User: The target is the biotin carboxyl carrier protein of acetyl-CoA carboxylase from Actinomycetes: MNGAGGDITDADVAIVTAPIVGTFYHAPEPGAEPFVAVGNVIDAGATIGIIEAMKLLNPVTADIGGTVARICVGNGEAVEFDQVLVEIAP

The starting nanobody is: QVQLQESGGGLEQAGDSLRLSCAASGLTVINYYMGWFRQAPGKEREFVAYIYASGDRTYYTNSVKGRFTISRDNAKNTVYLQMNSLKPEDTAVYYCARLVSKRVSTDSAKYGYWGQGTQVTVSS

Computed backbone of the complex, before any changes:
Amino acid sequence: MNGAGGDITDADVAIVTAPIVGTFYHAPEPGAEPFVAVGNVIDAGATIGIIEAMKLLNPVTADIGGTVARICVGNGEAVEFDQVLVEIAP
Amino acid sequence: QVQLQESGGGLEQAGDSLRLSCAASGLTVINYYMGWFRQAPGKEREFVAYIYASGDRTYYTNSVKGRFTISRDNAKNTVYLQMNSLKPEDTAVYYCARLVSKRVSTDSAKYGYWGQGTQVTVSS
Repeated sequence: MNGAGGDITDADVAIVTAPIVGTFYHAPEPGAEPFVAVGNVIDAGATIGIIEAMKLLNPVTADIGGTVARICVGNGEAVEFDQVLVEIAP
Repeated sequence: QVQLQESGGGLEQAGDSLRLSCAASGLTVINYYMGWFRQAPGKEREFVAYIYASGDRTYYTNSVKGRFTISRDNAKNTVYLQMNSLKPEDTAVYYCARLVSKRVSTDSAKYGYWGQGTQVTVSS
């Protein structure tokens, strides 16, 4: 039995996590297009967002490519270390 | 410092229900994948369930599917395992842990910040 609820595995999902504490932004500046959206196909190394920490803007990149499955944190929200930011499906 | 503390274990009869709690400090449970594992005497620690709270993404090992439900309470920063229709085979020490890998996984080696565990014993 597969395809229903709790027996569907997410085992191949990659996650991008916050490398530092700060404020997460979806786009390079206010009003700009977001770096990624759900459904986008991205390559390894793609920028998926930025974290502002101590007045510096730090790009956050995906380690692997795939399809953006979920953006887990809202624009302008605080993030803690290693918090899940984006999920990527193969 | 991250700490996870399991509670709620006990002695139950087959068919009973029991709810386990995993209280977290040093992390906010909704921000991570959190998992329950169990270890029966003489056996290796095995995966039970995980949750990623923001979208209620859940996954269960086959032997507990339909009987156990993983959930969380953000206000209490606590993850739960509701265990219904208990069987003697569910007897184990239950542990909670946080995923520390960049890949979602059911492998206990990819989890960390293990609690001390809580004993569940189910008699026939």

Where do they meet?

Advisor: With each chain numbered sequentially, the nanobody's CDR1 lies against target residues Glu80 to Val84, CDR2 faces Arg70 and Glu87, and CDR3 runs alongside Val13 to Thr17. The structures are models, and every effect on binding is an estimate that no experiment has checked.

User: What does swapping the binder's serine 54 to alanine do?

Advisor: Predicted binding is stronger, making this mutant the current lead. Ser54 hydrogen-bonds to the target's Arg70 through both side chain and backbone. Ala54 has no steady contact, but the neighboring Gly55 backbone now bonds to Arg70, so the hydroxyl seems dispensable.

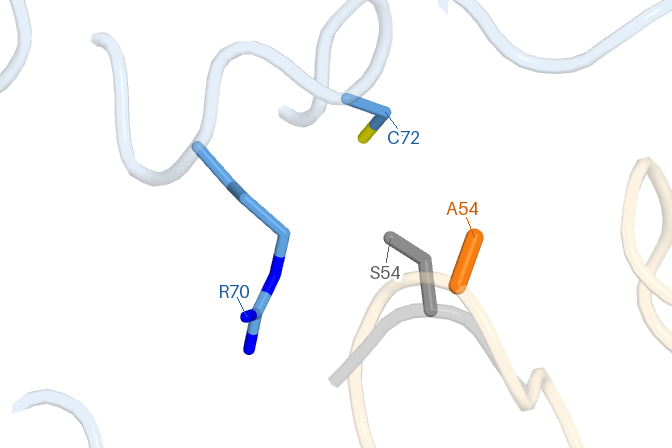
Serine 54 to alanine near Arg70 and Cys72, with the old side chain gray, the new one orange and target residues blue. Throughout, dashed lines are the polar contacts of just the one model drawn; the description keeps to bonds found in a majority of the models.

User: And leucine 27 to arginine, asparagine 31 to isoleucine and tyrosine 32 to leucine?

Advisor: The mutant comes out far behind in the prediction, with no reliable placement on the target. Leu27 only grazes the target's Glu80, but Asn31 hydrogen-bonds to Gln83, and Tyr32 to Glu80 and the Phe81 backbone. Hydrocarbon side chains cannot supply those bonds, a plausible cause, though no swap is isolated.

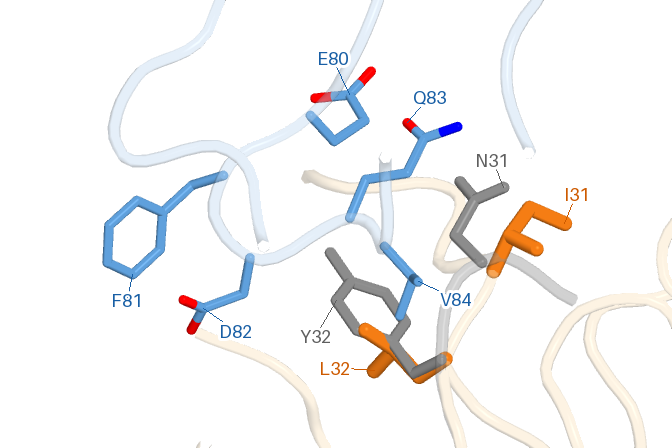
Tyrosine 32 to leucine and asparagine 31 to isoleucine beside target residues Glu80 to Val84.

User: What about valine 104 to proline?

Advisor: Predicted binding is much weaker, and the complex becomes uncertain. Val104 rests against the target's Asp10 and Val13 and forms a backbone hydrogen bond with Val13. Proline lacks an amide hydrogen and restricts the backbone, which probably disrupts that pairing.

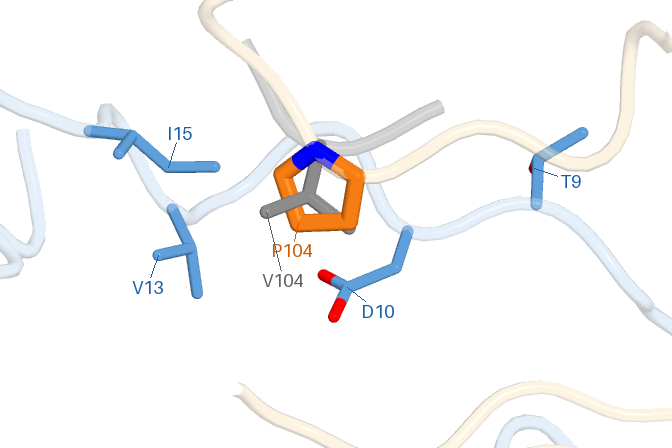
Valine 104 to proline near the target's Asp10, Val13 and Ile15.

User: Tyrosine 50 to tryptophan?

Advisor: The prediction hardly moves, so the current lead stays. Tyr50 just brushes the target's Asp10, and Trp50 finds no lasting partner. The bond from the binder's Gly55 to Arg70 disappears without evident cost.

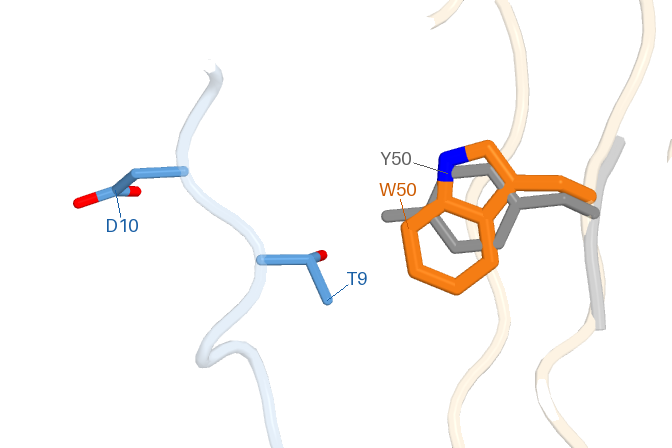
Tyrosine 50 to tryptophan near the target's Thr9 and Asp10.

User: How does arginine 57 to histidine fare?

Advisor: The modelled interaction gets weaker. Arg57 forms a salt bridge with the target's Glu87, despite sitting near the like-charged Arg70. His57 touches Ile8 and hydrogen-bonds to Arg70, but the bridge goes, as do the binder's Gly55 bond to Arg70 and Arg98's close fit against Asp82. Those losses together may outweigh the gains.

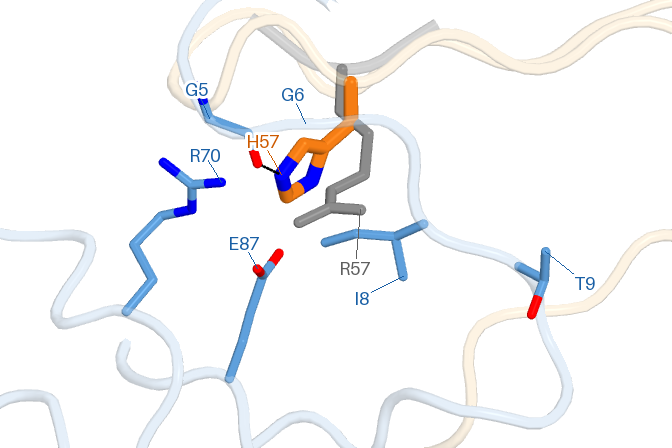
Arginine 57 to histidine near the target's Ile8, Arg70 and Glu87.

User: What about tyrosine 52 to arginine, arginine 57 to serine and tyrosine 111 to tryptophan?

Advisor: This mutant comes out ahead in the prediction and becomes the current lead. Tyr52 lies against the target's Cys72 and Val84, whereas Arg52 lies along Arg70 and takes over the Glu87 salt bridge. Ser57 has no steady contact, nor does either residue at 111. The binder shifts, so the backbones of Ala53 and Ala54 replace Gly55 in bonding to Arg70, and Ala53 meets Val84. The new fit may explain the gain, but no single swap can take credit.

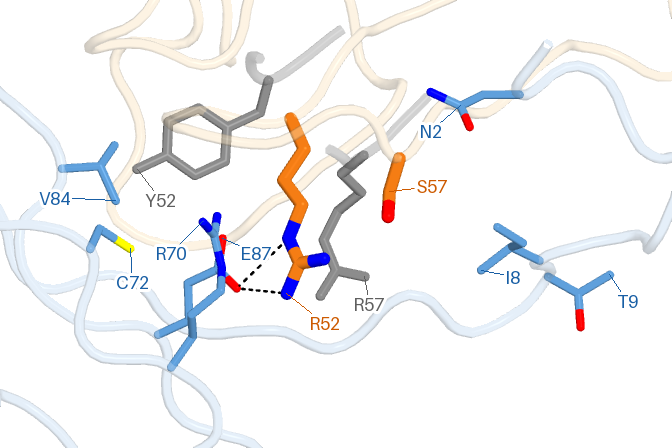
Tyrosine 52 to arginine and arginine 57 to serine near the target's Arg70, Cys72, Val84 and Glu87.

User: Asparagine 31 to aspartate, tyrosine 32 to tryptophan and aspartate 56 to tryptophan?

Advisor: Predicted binding is far weaker, with no dependable binding arrangement. Asp56 has no steady contact to lose, but Asn31 and Tyr32 hold the target's Glu80 to Val84 stretch. Aspartate brings negative charge toward Glu80 and Asp82, and tryptophan lacks tyrosine's hydroxyl; either could contribute.

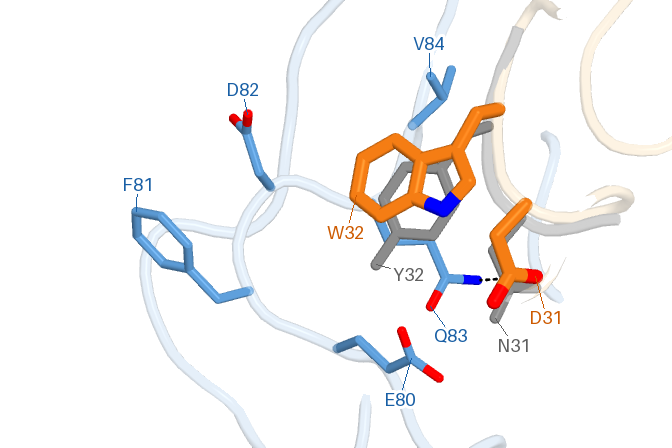
Tyrosine 32 to tryptophan and asparagine 31 to aspartate beside target residues Glu80 to Val84.

User: And serine 101 to leucine?

Advisor: It falls far behind in the prediction. Both residues merely skim the target's Ile15, and the binder's Val104 even gains a contact with Ala11. The contacts don't explain the drop.

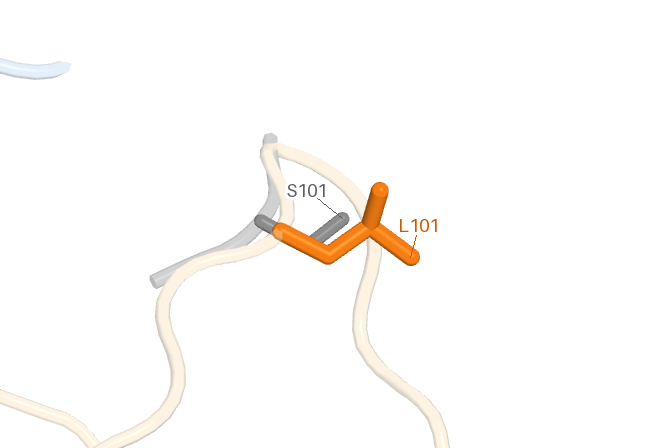
Serine 101 to leucine, with no target residue close enough to draw.

User: What happens with tyrosine 32 to threonine, arginine 52 to tyrosine and valine 104 to serine?

Advisor: The modelled interaction gets much weaker, and the binder's position is unresolved. Threonine lacks the ring that Tyr32 lays across the target's Glu80, Asp82 and Gln83. Tyrosine cannot form Arg52's salt bridge with Glu87, and serine offers Val13 less nonpolar surface than valine. Their individual effects cannot be separated.

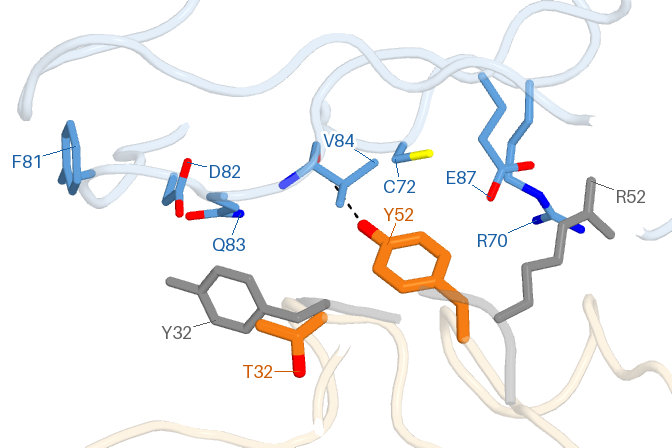
Arginine 52 to tyrosine and tyrosine 32 to threonine near the target's Arg70, Asp82, Gln83 and Glu87.

User: Asparagine 31 to glutamine?

Advisor: Predicted binding weakens sharply. Gln31 keeps the backbone bond with the target's Val84 and touches Glu80 and Gln83, but loses Asn31's hydrogen bond to Gln83. One extra methylene probably puts the amide out of position.

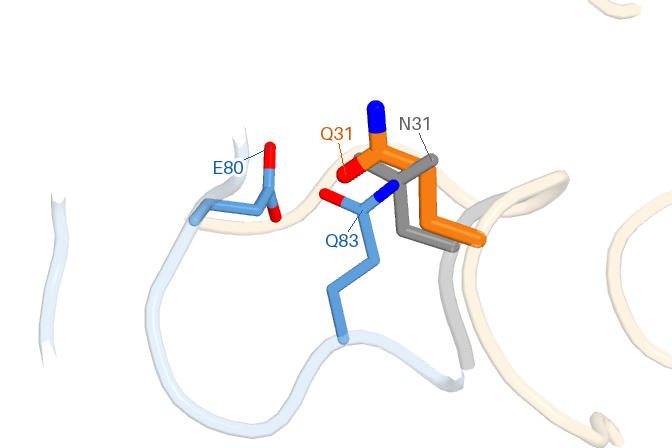
Asparagine 31 to glutamine beside the target's Glu80 and Gln83.

User: Glycine 55 to serine?

Advisor: The modelled interaction gets stronger, and this becomes the current lead. Both residues have only glancing contact with the target's Arg70. Serine might steady the loop, but the contacts show no cause.

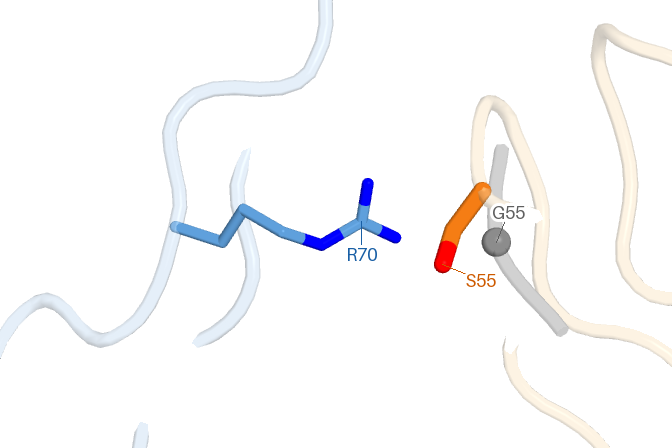
Glycine 55 to serine near the target's Arg70.

User: How about tyrosine 50 to histidine?

Advisor: Predicted binding is about the same, and the swap isn't kept. His50 gives up tyrosine's faint contact with the target's Asp10, while the binder's Arg103 gains a salt bridge with Asp12. As with tryptophan, this position seems peripheral.

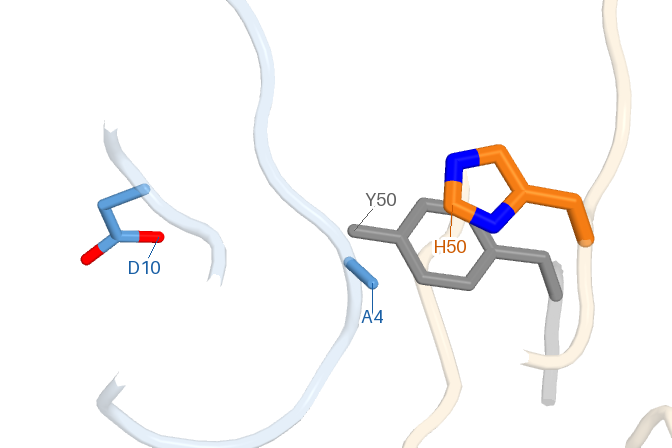
Tyrosine 50 to histidine near the target's Ala4 and Asp10.

User: Alanine 53 to lysine, tyrosine 59 to tryptophan and arginine 103 to aspartate?

Advisor: The prediction puts this mutant far behind and yields no trustworthy complex. In the current lead, Ala53 contacts the target's Arg70 and Val84, Tyr59 bonds to the Asp7 backbone, and Arg103 leans on Ala14 and Ile64. Lysine may crowd or repel Arg70, tryptophan adds bulk, and aspartate may suit this acidic surface poorly. Any could be responsible.

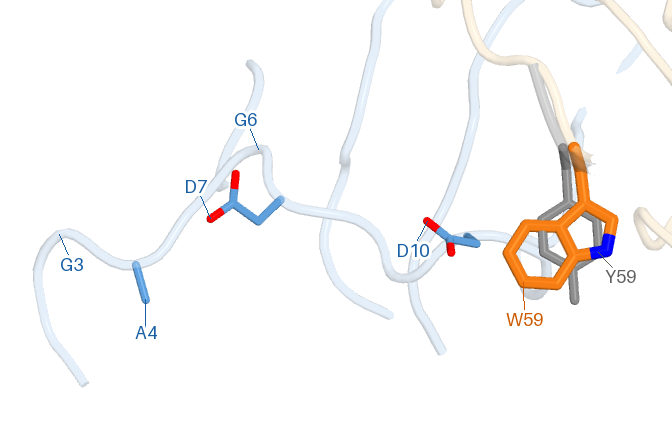
Tyrosine 59 to tryptophan near the target's Gly6, Asp7 and Asp10.

User: Asparagine 31 to threonine?

Advisor: Predicted binding is weaker. Thr31 still touches the target's Gln83 and pairs with the Val84 backbone, but loses the hydrogen bonds Asn31 now makes to Glu80 and Gln83. A salt bridge from the binder's Arg103 to Asp12 doesn't compensate. As with glutamine, the missing side-chain bonding is the likely cause.

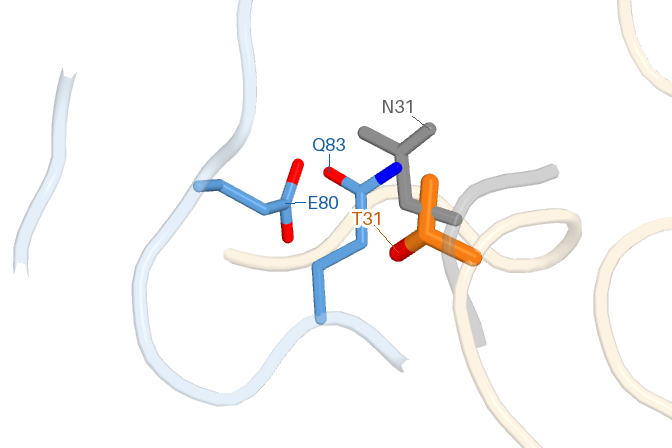
Asparagine 31 to threonine beside the target's Glu80 and Gln83.

User: What does leucine 27 to tyrosine do?

Advisor: It comes out level in the prediction, so Leu27 stays. Either side chain scarcely reaches the target's Glu80. The binder's Arg98 loses its contact and salt bridge with Asp82, with no net penalty.

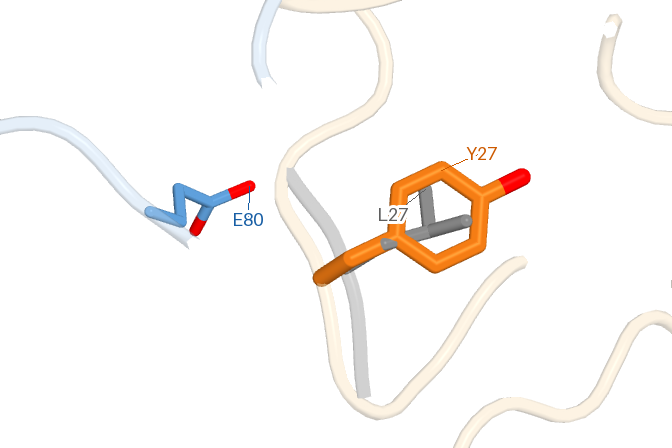
Leucine 27 to tyrosine near the target's Glu80.

User: And arginine 52 to proline?

Advisor: The modelled interaction is essentially unchanged, and Arg52 is retained. Pro52 only brushes the target's Arg70 and Glu87, losing the salt bridge but also the like-charge encounter. The binder's Tyr33 settles against Ile15 and Val84, perhaps compensating. The bridge therefore seems replaceable.

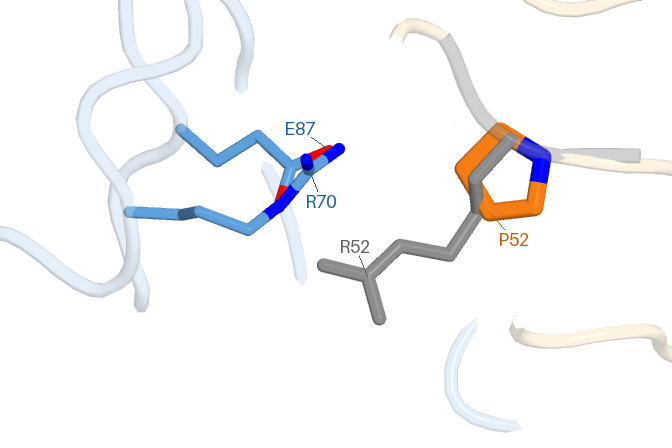
Arginine 52 to proline near the target's Arg70 and Glu87.

User: Tyrosine 59 to phenylalanine?

Advisor: Predicted binding holds steady, leaving the current lead in place. Without the hydroxyl, the bond to the target's Asp7 backbone goes and the ring rests on Thr9 instead, apparently an even trade.

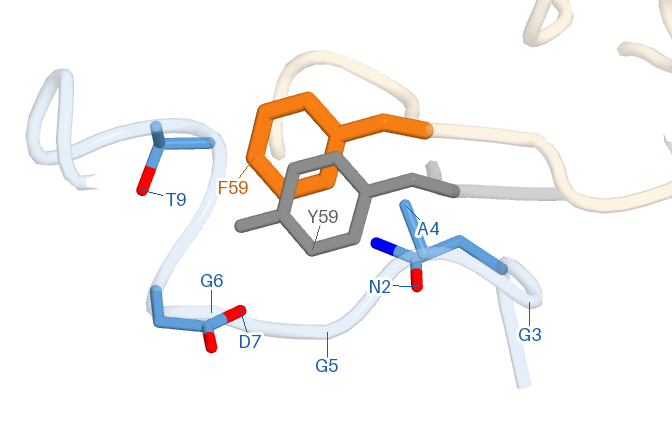
Tyrosine 59 to phenylalanine near the target's Asp7 and Thr9.

User: Which design is best overall?

Advisor: It carries tyrosine 52 to arginine, serine 54 to alanine, glycine 55 to serine, arginine 57 to serine and tyrosine 111 to tryptophan. Its interface is modelled with confidence, and predicted binding is far stronger than at the start.

Its sequence is: QVQLQESGGGLEQAGDSLRLSCAASGLTVINYYMGWFRQAPGKEREFVAYIRAASDSTYYTNSVKGRFTISRDNAKNTVYLQMNSLKPEDTAVYYCARLVSKRVSTDSAKWGYWGQGTQVTVSS

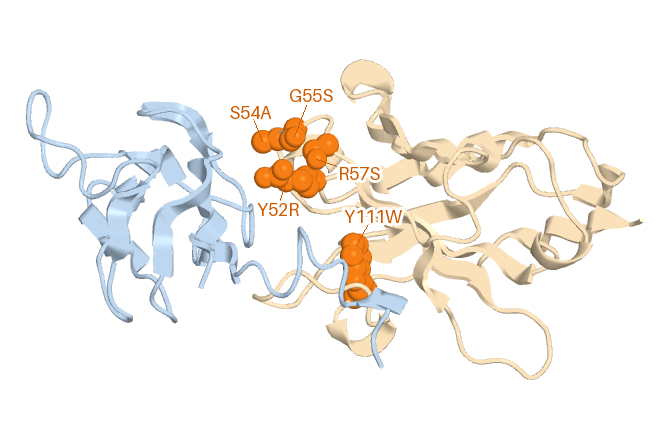
The final complex, with the target pale blue, the binder pale orange and side chains that differ from the start as orange spheres.

User: What does this target want from a binder?

Advisor: The predictions favor hydrogen-bonding side chains against the target's Glu80 to Val84 stretch: the binder's Thr28, Tyr32 and especially Asn31, whose short amide neither glutamine nor threonine replaces. Tyr32's importance is less certain, since it changes only alongside other swaps.

In CDR2, they favor alanines at 53 and 54 presenting backbone to the target's Arg70, with serine at 55. The binder's Tyr33 and Arg52 engage Glu87, although proline serves equally at 52. Positions 27, 50 and 59 tolerate the aromatic swaps made singly.

In CDR3, they favor keeping the backbone pairing of Lys102 and Val104 with the target's Ile15 and Val13, while Arg103 covers Ala14 and Ile64. They argue against proline at 104, leucine at 101 and histidine at 57 and, more tentatively, against adding negative charge near this acidic surface.